User: The target is a TusA-related sulfurtransferase from Gammaproteobacteria: MQHTPTETEITELLDASGLSCPLPLLKAKQALSQMAPGEVLKVIATDAGSVRDFRVYVDNSDHEMVDSFTEGECYIHIIRRGKVMQKGSKSLNA

The starting nanobody, numbered sequentially, is: QVQLVESGGGSVQAGGSLRLSCAASGSVFLLIDLGWFRQAPGKEREGVAALSTILDVTYYANSVKGRFTVSLDNAKNTVYLQMNSLKPEDTALYYCAASRGLTLRTGDPDAVDYWGQGTQVTVSA

Backbone model:
């Protein structure tokens, strides 16, 4: 069964297919910076490293990962623009 | 396409301080995680400190937390490791490390895309 995020309205689309890390993340960060809080970015990526990068990025930000899934050969990341970025020191982890 | 060159290693007595530098050159815009690893004789290479440039977050191994500080001078593309209150167990070859992904937070050497040549730090009792 195909995954279908049916209730979130997409404000902006970023097609980062064919791009290698770190480019999908860098372009998404730039796009989010141009968006208003609460707006939603859909990112289409094909580099598997994007899954980790977007998860780590969103977890360390005020943004929300609305959904993240694989569709065909693409990794789809649905991110709601937050208000404030986190700062701090952390322990190394696995 | 990326080169990392460490400097600042040397010998110091316990309790002393050293500052390591790592100059990055080439396609430096690709580097979003930067950090330091070390390897003592007979031990595995271990993560010491890391800095995520786009998250503005630093990470430290528990053994160095409070004593070591990682920082970045963007104008010079140079990463520093300030090492204070040095102990004999800090004796190791210290490597600059960089990654194109958000990967250095784990301290896993397999997550590193680019390594420097290493600089020796020796702390005598």
């Amino acid at each position: 069964m195909q995954h279908t995020p049916t209730e979130t309205e997409i404000t902006e689309l970023l097609d980062a297919s064919g791009l290698s890390c770190p480019l999908p993340l860098l372009k998404a960060k730039q796009a989010l910076s141009q968006m208003a809080p609460g707006e939603v970015l859909k990112v289409i990526a094909t580099d598997a490293g994007s899954v980790r990068d977007f998860r780590v990025y969103v977890d360390n930000s005020d943004h929300e990962m609305v959904d993240s899934f694989t569709e065909g050969e693409c990794y789809i990341h649905i991110i709601r623009r937050g208000k404030v970025m986190q700062k701090g020191s952390k322990s190394l982890n696995a | 396409q990326v080169q990392l060159v460490e400097s600042g290693g040397g010998s110091v007595q316990a309790g002393g301080s050293l500052r390591l530098s790592c100059a990055a050159s080439g396609s430096v815009f690709l580097l979003i995680d930067l950090g330091w690893f070390r390897q003592a004789p007979g031990k595995e290479r271990e993560g010491v400190a890391a800095l995520s440039t786009i998250l503005d977050v630093t990470y430290y191994a528990n053994s160095v937390k409070g004593r070591f500080t990682v920082s970045l001078d963007n104008a010079k593309n140079t990463v520093y490791l300030q090492m204070n209150s040095l102990k004999p167990e800090d004796t190791a070859l210290y490597y600059c490390a960089a990654s194109r992904g958000l990967t250095l937070r784990t301290g896993d050497p397999d997550a590193v895309d680019y390594w420097g040549q290493g600089t020796q730090v020796t702390v005598s009792a």

Expert: All structures and binding outcomes here are computational estimates, not measurements.

User: Binder Arg105 contacts target Val56 and Asn93, while binder Thr106 and Gly107 graze the target's tail. Does R105T/T106K/G107D favour binding or disfavour it?

Expert: Disfavours it, the predictions say. None of the replacements holds a steady contact, and losing Arg105's backbone hydrogen bond to target Asn93 may contribute.

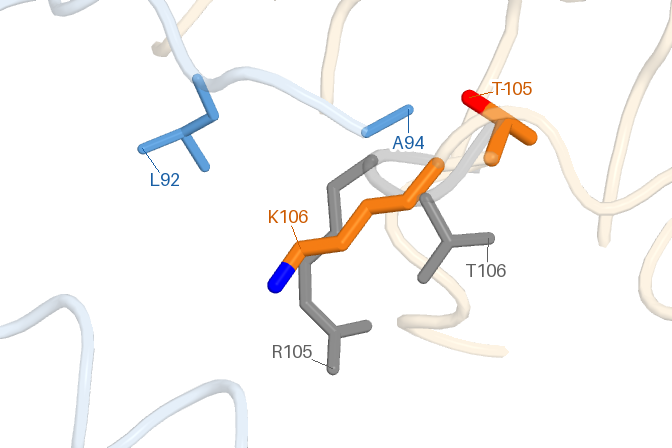
R105T and T106K near target Leu92 and Ala94, with old side chains gray, new ones orange and target residues blue. Only one of the repeated predictions is pictured each time, with dashes for its possible hydrogen bonds; a bond that most other predictions lack is treated as absent in the text.

User: Binder Ile54 touches target Leu25 and Lys29, Leu55 touches target Tyr57 and Asn60, and Thr103 touches target Arg52. What does I54V/L55I/T103A do to the strength of the complex?

Expert: Strengthens it, as modelled, making this the best design so far. Val54 adds target Tyr57 and a backbone hydrogen bond to Lys29, Ile55 adds target Met85, and Ala103 keeps target Arg52. The reshaped hydrophobic CDR2 pair may fit more snugly, though no mutation is isolated.

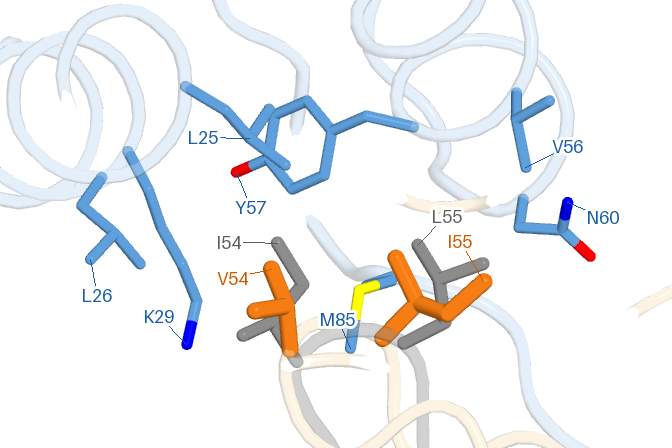
I54V and L55I near target Lys29, Tyr57 and Met85.

User: Binder Leu102, in CDR3, nestles against target Leu25, Asp53, Val56 and Tyr57. Would dropping V54I/I55L/L102F, which also reverts that CDR2 pair, mean missing a better binder?

Expert: No, predicted binding declines sharply. Phe102 keeps those neighbours but loses a backbone hydrogen bond to target Asp53, perhaps because its ring displaces the loop. The reversions may also cost something.

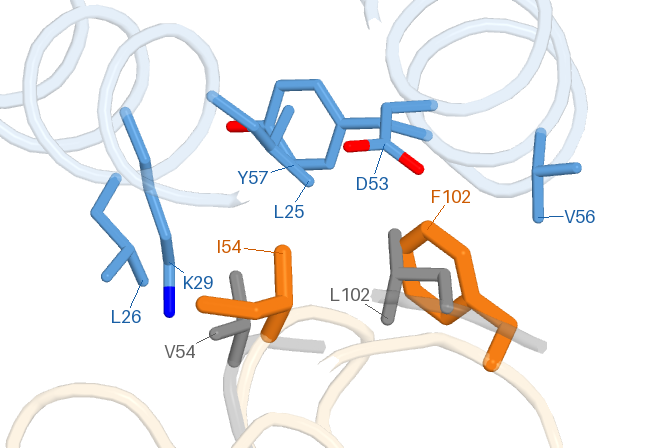
L102F and V54I near target Leu25, Lys29 and Asp53.

User: Binder Asp56 touches target Lys87, Leu102 bonds to target Asp53, and Thr106 grazes the tail. True or false: D56I/L102Y/T106S would favour binding.

Expert: False; it is expected to disfavour binding strongly. No reliable binding arrangement emerges, so crowding by tyrosine is only a guess.

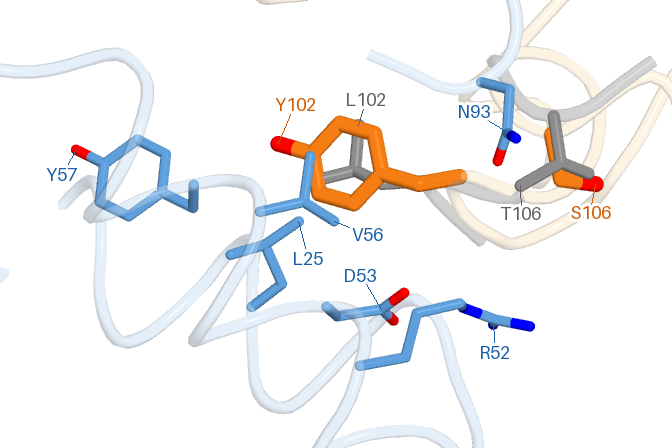
L102Y and T106S overlaid on the earlier pose, near target Asp53, Tyr57 and Asn93.

User: Binder Ile55, Ala103 and Arg105 lean on target Tyr57, Arg52 and Val56, respectively. Describe the predicted binding consequence of I55Y/A103Q/R105N.

Expert: Decline. It is large, and the binder's placement is uncertain. Bulkier side chains at 55 and 103 may fit poorly against the helical surface.

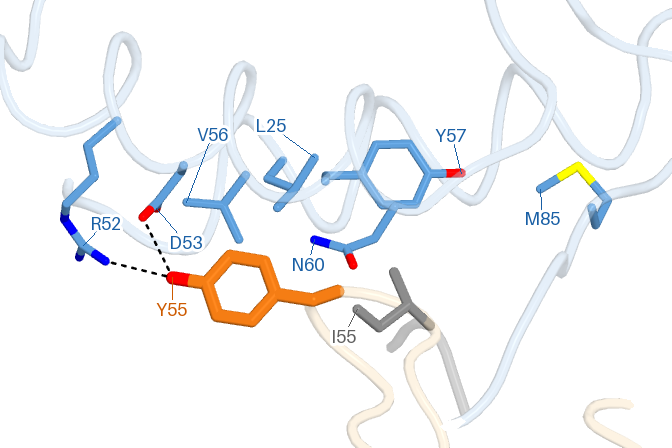
I55Y near target Tyr57, Asn60 and Met85.

User: Binder Val57 touches target Asn60 and Lys90, while Val54 and Leu102 make backbone hydrogen bonds to the target. Is binding better with V54I/V57T/L102F?

Expert: No, it is predicted to be worse. Both bonds disappear, and the more polar Thr57 only brushes target Asn60. Extra bulk at 54 and 102 may hinder close seating.

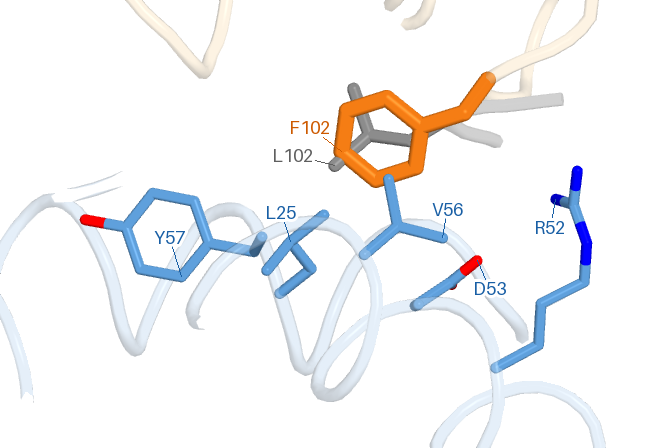
L102F near target Leu25, Asp53 and Tyr57.

User: Binder Gly101 skims target Arg52 and Asp53, while Val54 and Leu102 share target Leu25. Does V54T/G101Y/L102Y favour binding or disfavour it?

Expert: Strongly disfavours it in the predictions, leaving no dependable pose. Two adjacent aromatic rings may overcrowd CDR3.

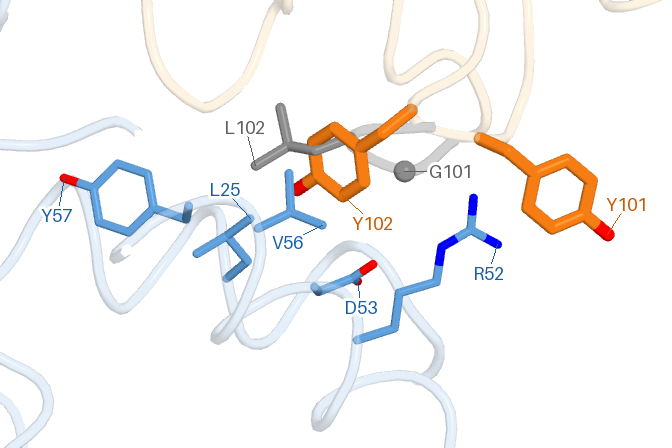
L102Y and G101Y near target Arg52, Asp53 and Tyr57.

User: Binder Leu30 brushes target Pro22, Thr58 hydrogen-bonds to target Ser89 and Lys90, and Leu102 meets the helices. What does L30M/T58S/L102Y do to the complex?

Expert: Weakens it greatly, as computed, with the geometry unresolved. All three mutants carrying Tyr102 fare badly, suggesting its large, polar-tipped ring is unwelcome.

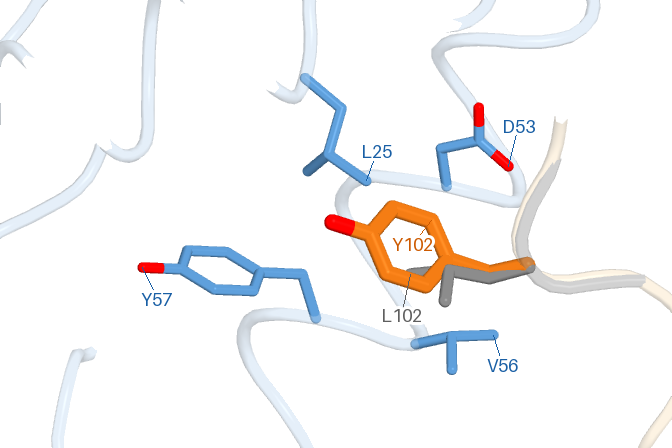
L102Y overlaid on the earlier pose, near target Leu25, Val56 and Tyr57.

User: Binder Tyr59 touches target Lys90 and Leu92, while Arg100 and Arg105 bond to the backbone of target Cys21 and Asn93. Would skipping Y59Q/R100T/R105I mean missing a better binder?

Expert: No, expected binding declines. Gln59 has no lasting contact and both bonds vanish, plausibly in part because the shorter replacements lack reach.

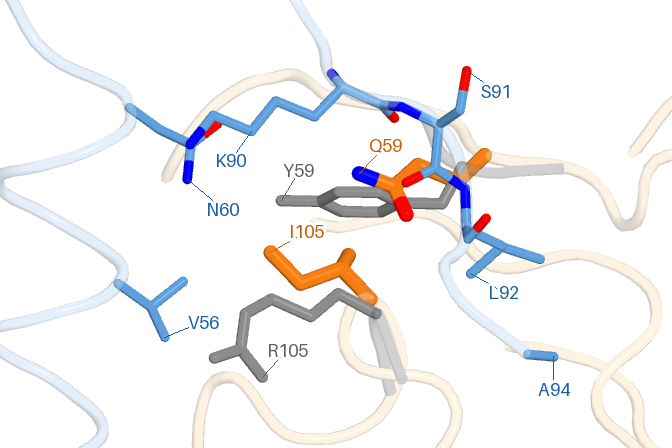
R105I and Y59Q near target Val56, Lys90 and Leu92.

User: Binder Ile55 reaches target Met85, Asp56 touches target Lys87, and Gly107 grazes target Leu92. True or false: I55V/D56T/G107R would favour binding over the best design so far.

Expert: False; modelled binding weakens. Thr56 gains a hydrogen bond to target Gln86, but the binder shifts and Val55 misses Met85. Lost hydrophobic packing may outweigh the gain.

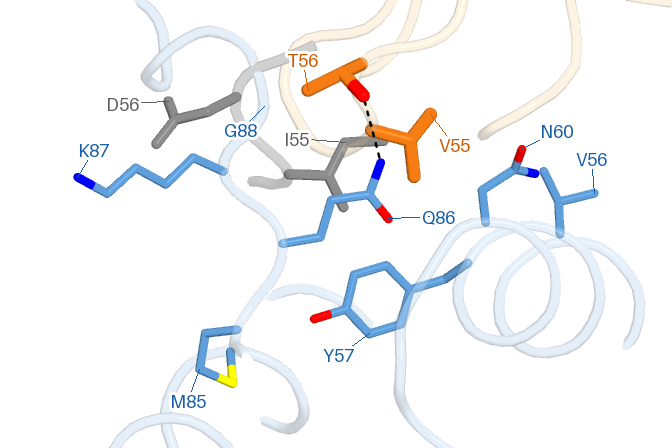
I55V and D56T near target Met85, Gln86 and Lys87.

User: Binder Ile55 and Val57 share target Asn60, and Gly101 skims target Asp53. What is the binding prediction for I55V/V57T/G101L?

Expert: Decline. It is steep, with no trustworthy pose to explain it. Position 101 may lack room for leucine, as for tyrosine.

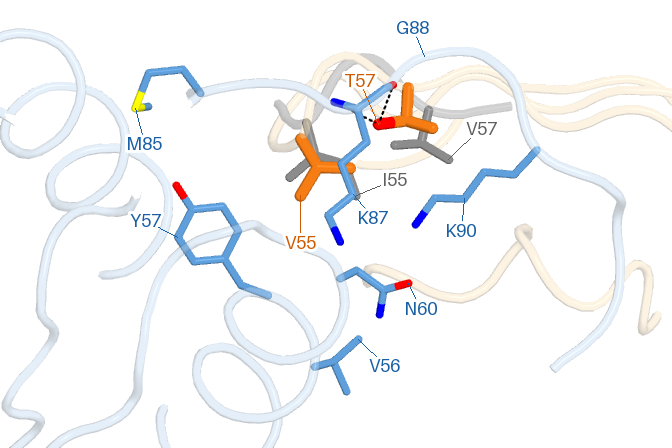
I55V and V57T near target Tyr57, Asn60 and Lys90.

User: Binder Val54 and Arg100 bond to target Lys29 and Cys21, and Thr106 grazes the tail. Does the nanobody bind better with V54S/R100K/T106H?

Expert: No, far worse by prediction, and its position is unclear. Serine offers less hydrophobic surface, and lysine may not reproduce arginine's hydrogen bonding.

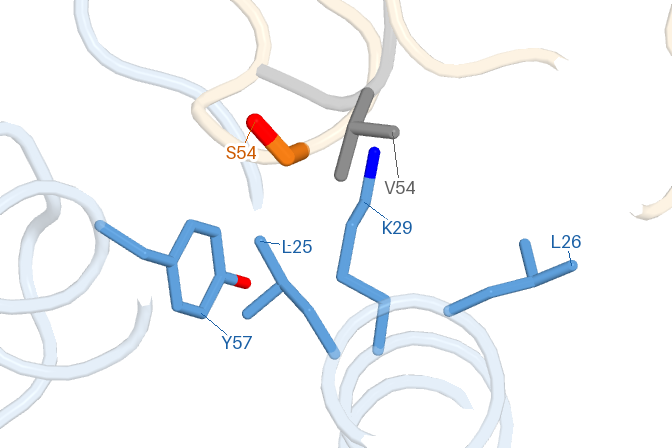
V54S near target Leu25, Lys29 and Tyr57.

User: Binder Ile32, in CDR1, rests on target Pro22, while Leu104 and Thr106 brush target Leu92. Does I32L/L104M/T106G favour binding or disfavour it?

Expert: Favours it, as computed, so this becomes the best design so far. Leu32 adds target Leu26, while Met104 and Gly106 make no stable contact. The binder shifts, bringing its Val28 onto target Leu92 and pairing its Thr53 backbone with target Lys90. Better hydrophobic packing or a more flexible CDR3 could be responsible.

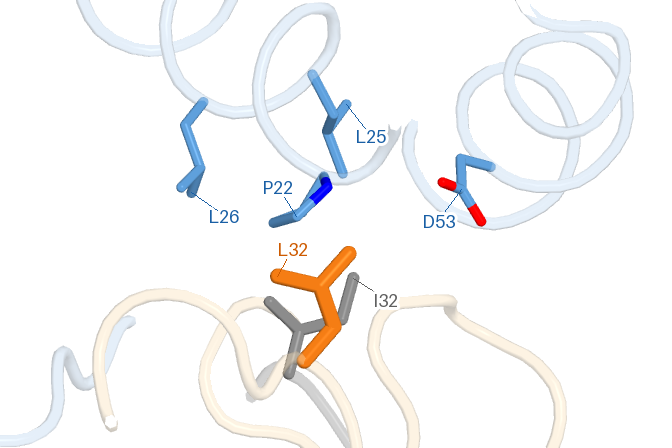
I32L near target Pro22 and Leu26, with the old binder overlaid on the new pose.

User: Binder Leu32 now touches target Pro22 and Leu26, Val54 touches target Lys29, and Leu102 still bonds to target Asp53. What does L32I/V54I/L102F do to the complex?

Expert: Weakens it greatly, the predictions say. Ile32 loses Leu26, and although Ile54 gains contacts, Phe102 again lacks the Asp53 bond. That recurring loss suggests the ring fits poorly.

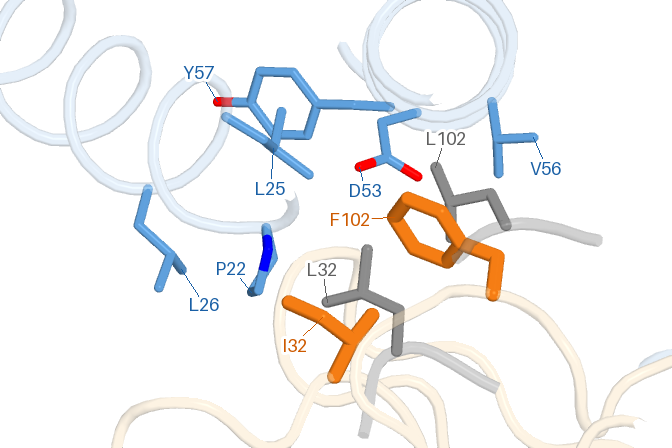
L102F and L32I near target Pro22, Leu26 and Asp53.

User: Binder Leu31, Leu32 and Ile55 lie against target Leu92, Pro22 and Tyr57, respectively. Would leaving out L31G/L32P/I55F mean missing a better binder?

Expert: No, predicted binding falls sharply, without a convincing pose. Glycine and proline sacrifice hydrophobic surface and may distort CDR1.

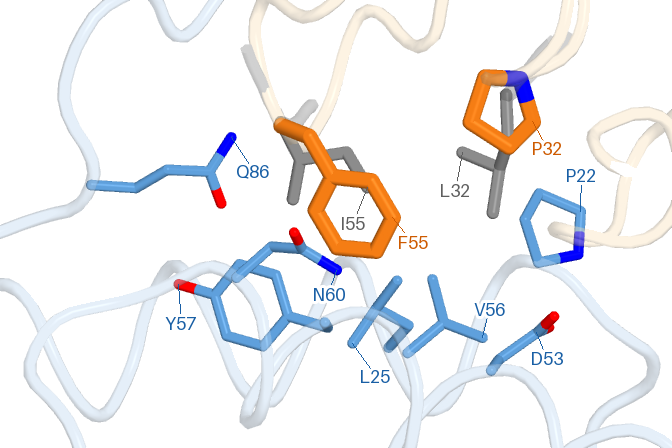
I55F and L32P overlaid on the earlier pose, near target Pro22, Tyr57 and Asn60.

User: Binder Leu32 reaches target Leu26, Ile55 reaches target Gln86, and Ala103 meets target Arg52. True or false: L32I/I55L/A103T would favour binding.

Expert: False; expected binding is much weaker. Ile32 and Thr103 keep their partners, but Leu55 loses Gln86, and the shifted binder loses its Thr53 bond to target Lys90. Side-chain branching may matter, though the contacts hardly explain so large a drop.

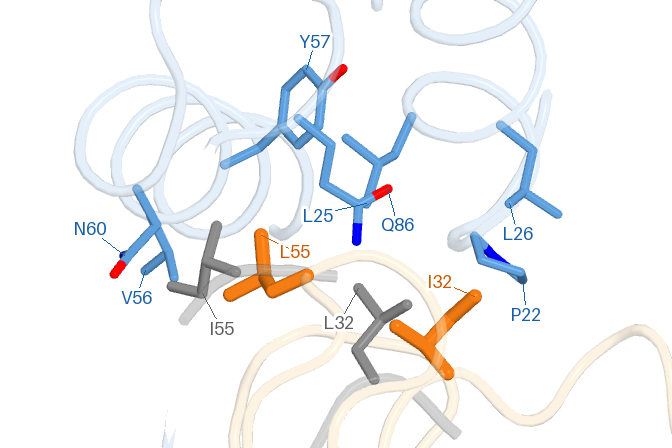
I55L and L32I near target Leu26, Tyr57 and Gln86.

User: Binder Val28 touches target Leu92, Ile55 touches target Tyr57, and Asp56 grazes target Gln86 and Lys87. Describe the binding prediction for V28Y/I55N/D56H.

Expert: Decline. It is severe and leaves the contacts uncertain. Polar asparagine may be a poor substitute for isoleucine against an aromatic ring.

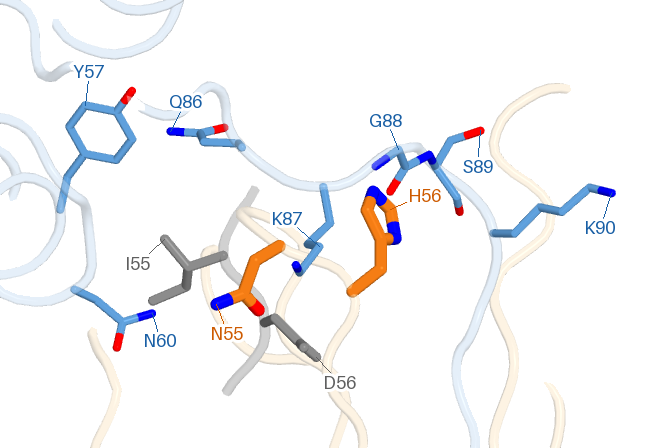
I55N and D56H near target Tyr57, Gln86 and Lys87.

User: Binder Val28 and Leu34 share target Leu92, and Leu102 sits against the helices. Is binding better with V28I/L34A/L102I?

Expert: No, it is modelled as far worse, with no settled placement. Alanine may leave a cavity, and isoleucine's branch near the backbone may not suit position 102.

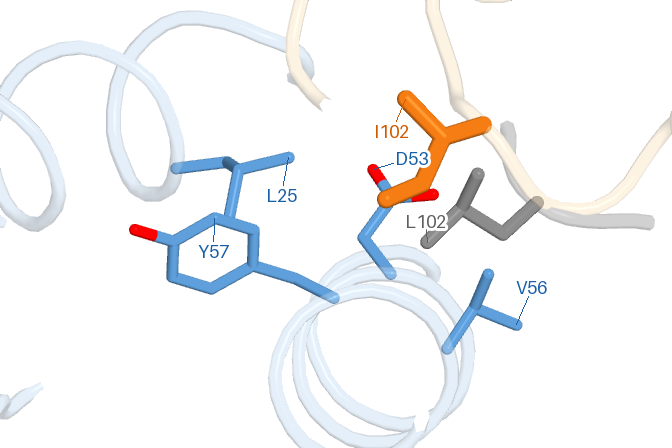
L102I near target Leu25, Asp53, Val56 and Tyr57.

User: Which design is best overall?

Expert: The mutant carrying I32L, I54V, L55I, T103A, L104M and T106G, predicted to bind far better than the start: QVQLVESGGGSVQAGGSLRLSCAASGSVFLLLDLGWFRQAPGKEREGVAALSTVIDVTYYANSVKGRFTVSLDNAKNTVYLQMNSLKPEDTALYYCAASRGLAMRGGDPDAVDYWGQGTQVTVSA

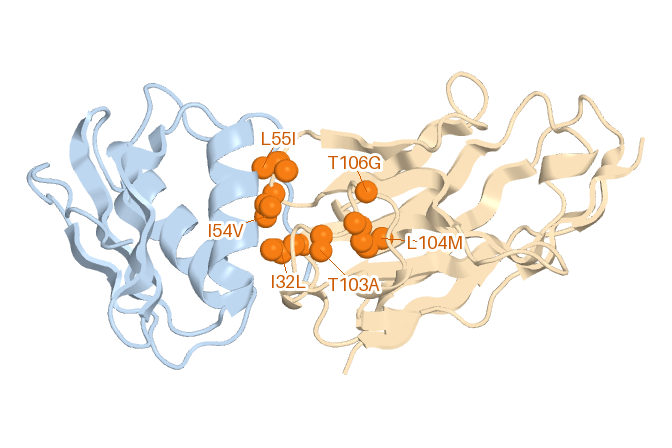
The final complex, with the target pale blue, the binder pale orange and mutated side chains as orange spheres.

User: What does this target want from a binder?

Expert: The predictions favour precisely shaped aliphatic side chains against its helices. Binder Leu102 sits among target Leu25, Val56 and Tyr57, with its backbone bonded to target Asp53. Around it, binder Leu32 covers target Pro22 and Leu26, Val54 meets target Lys29, Ile55 meets target Tyr57 and Asn60, and small Ala103 meets target Arg52.

They also favour keeping binder Arg100 for its hydrogen bond to target Cys21, Arg105 against target Val56, glycine at 101, and hydrophobic CDR1 residues around target Leu92.

They argue against aromatic rings at binder positions 55, 101 and 102, and polar replacements at 54, 55 and 57. Even swaps between leucine and isoleucine deserve caution. Because the mutations come in groups, each single-position preference remains an inference.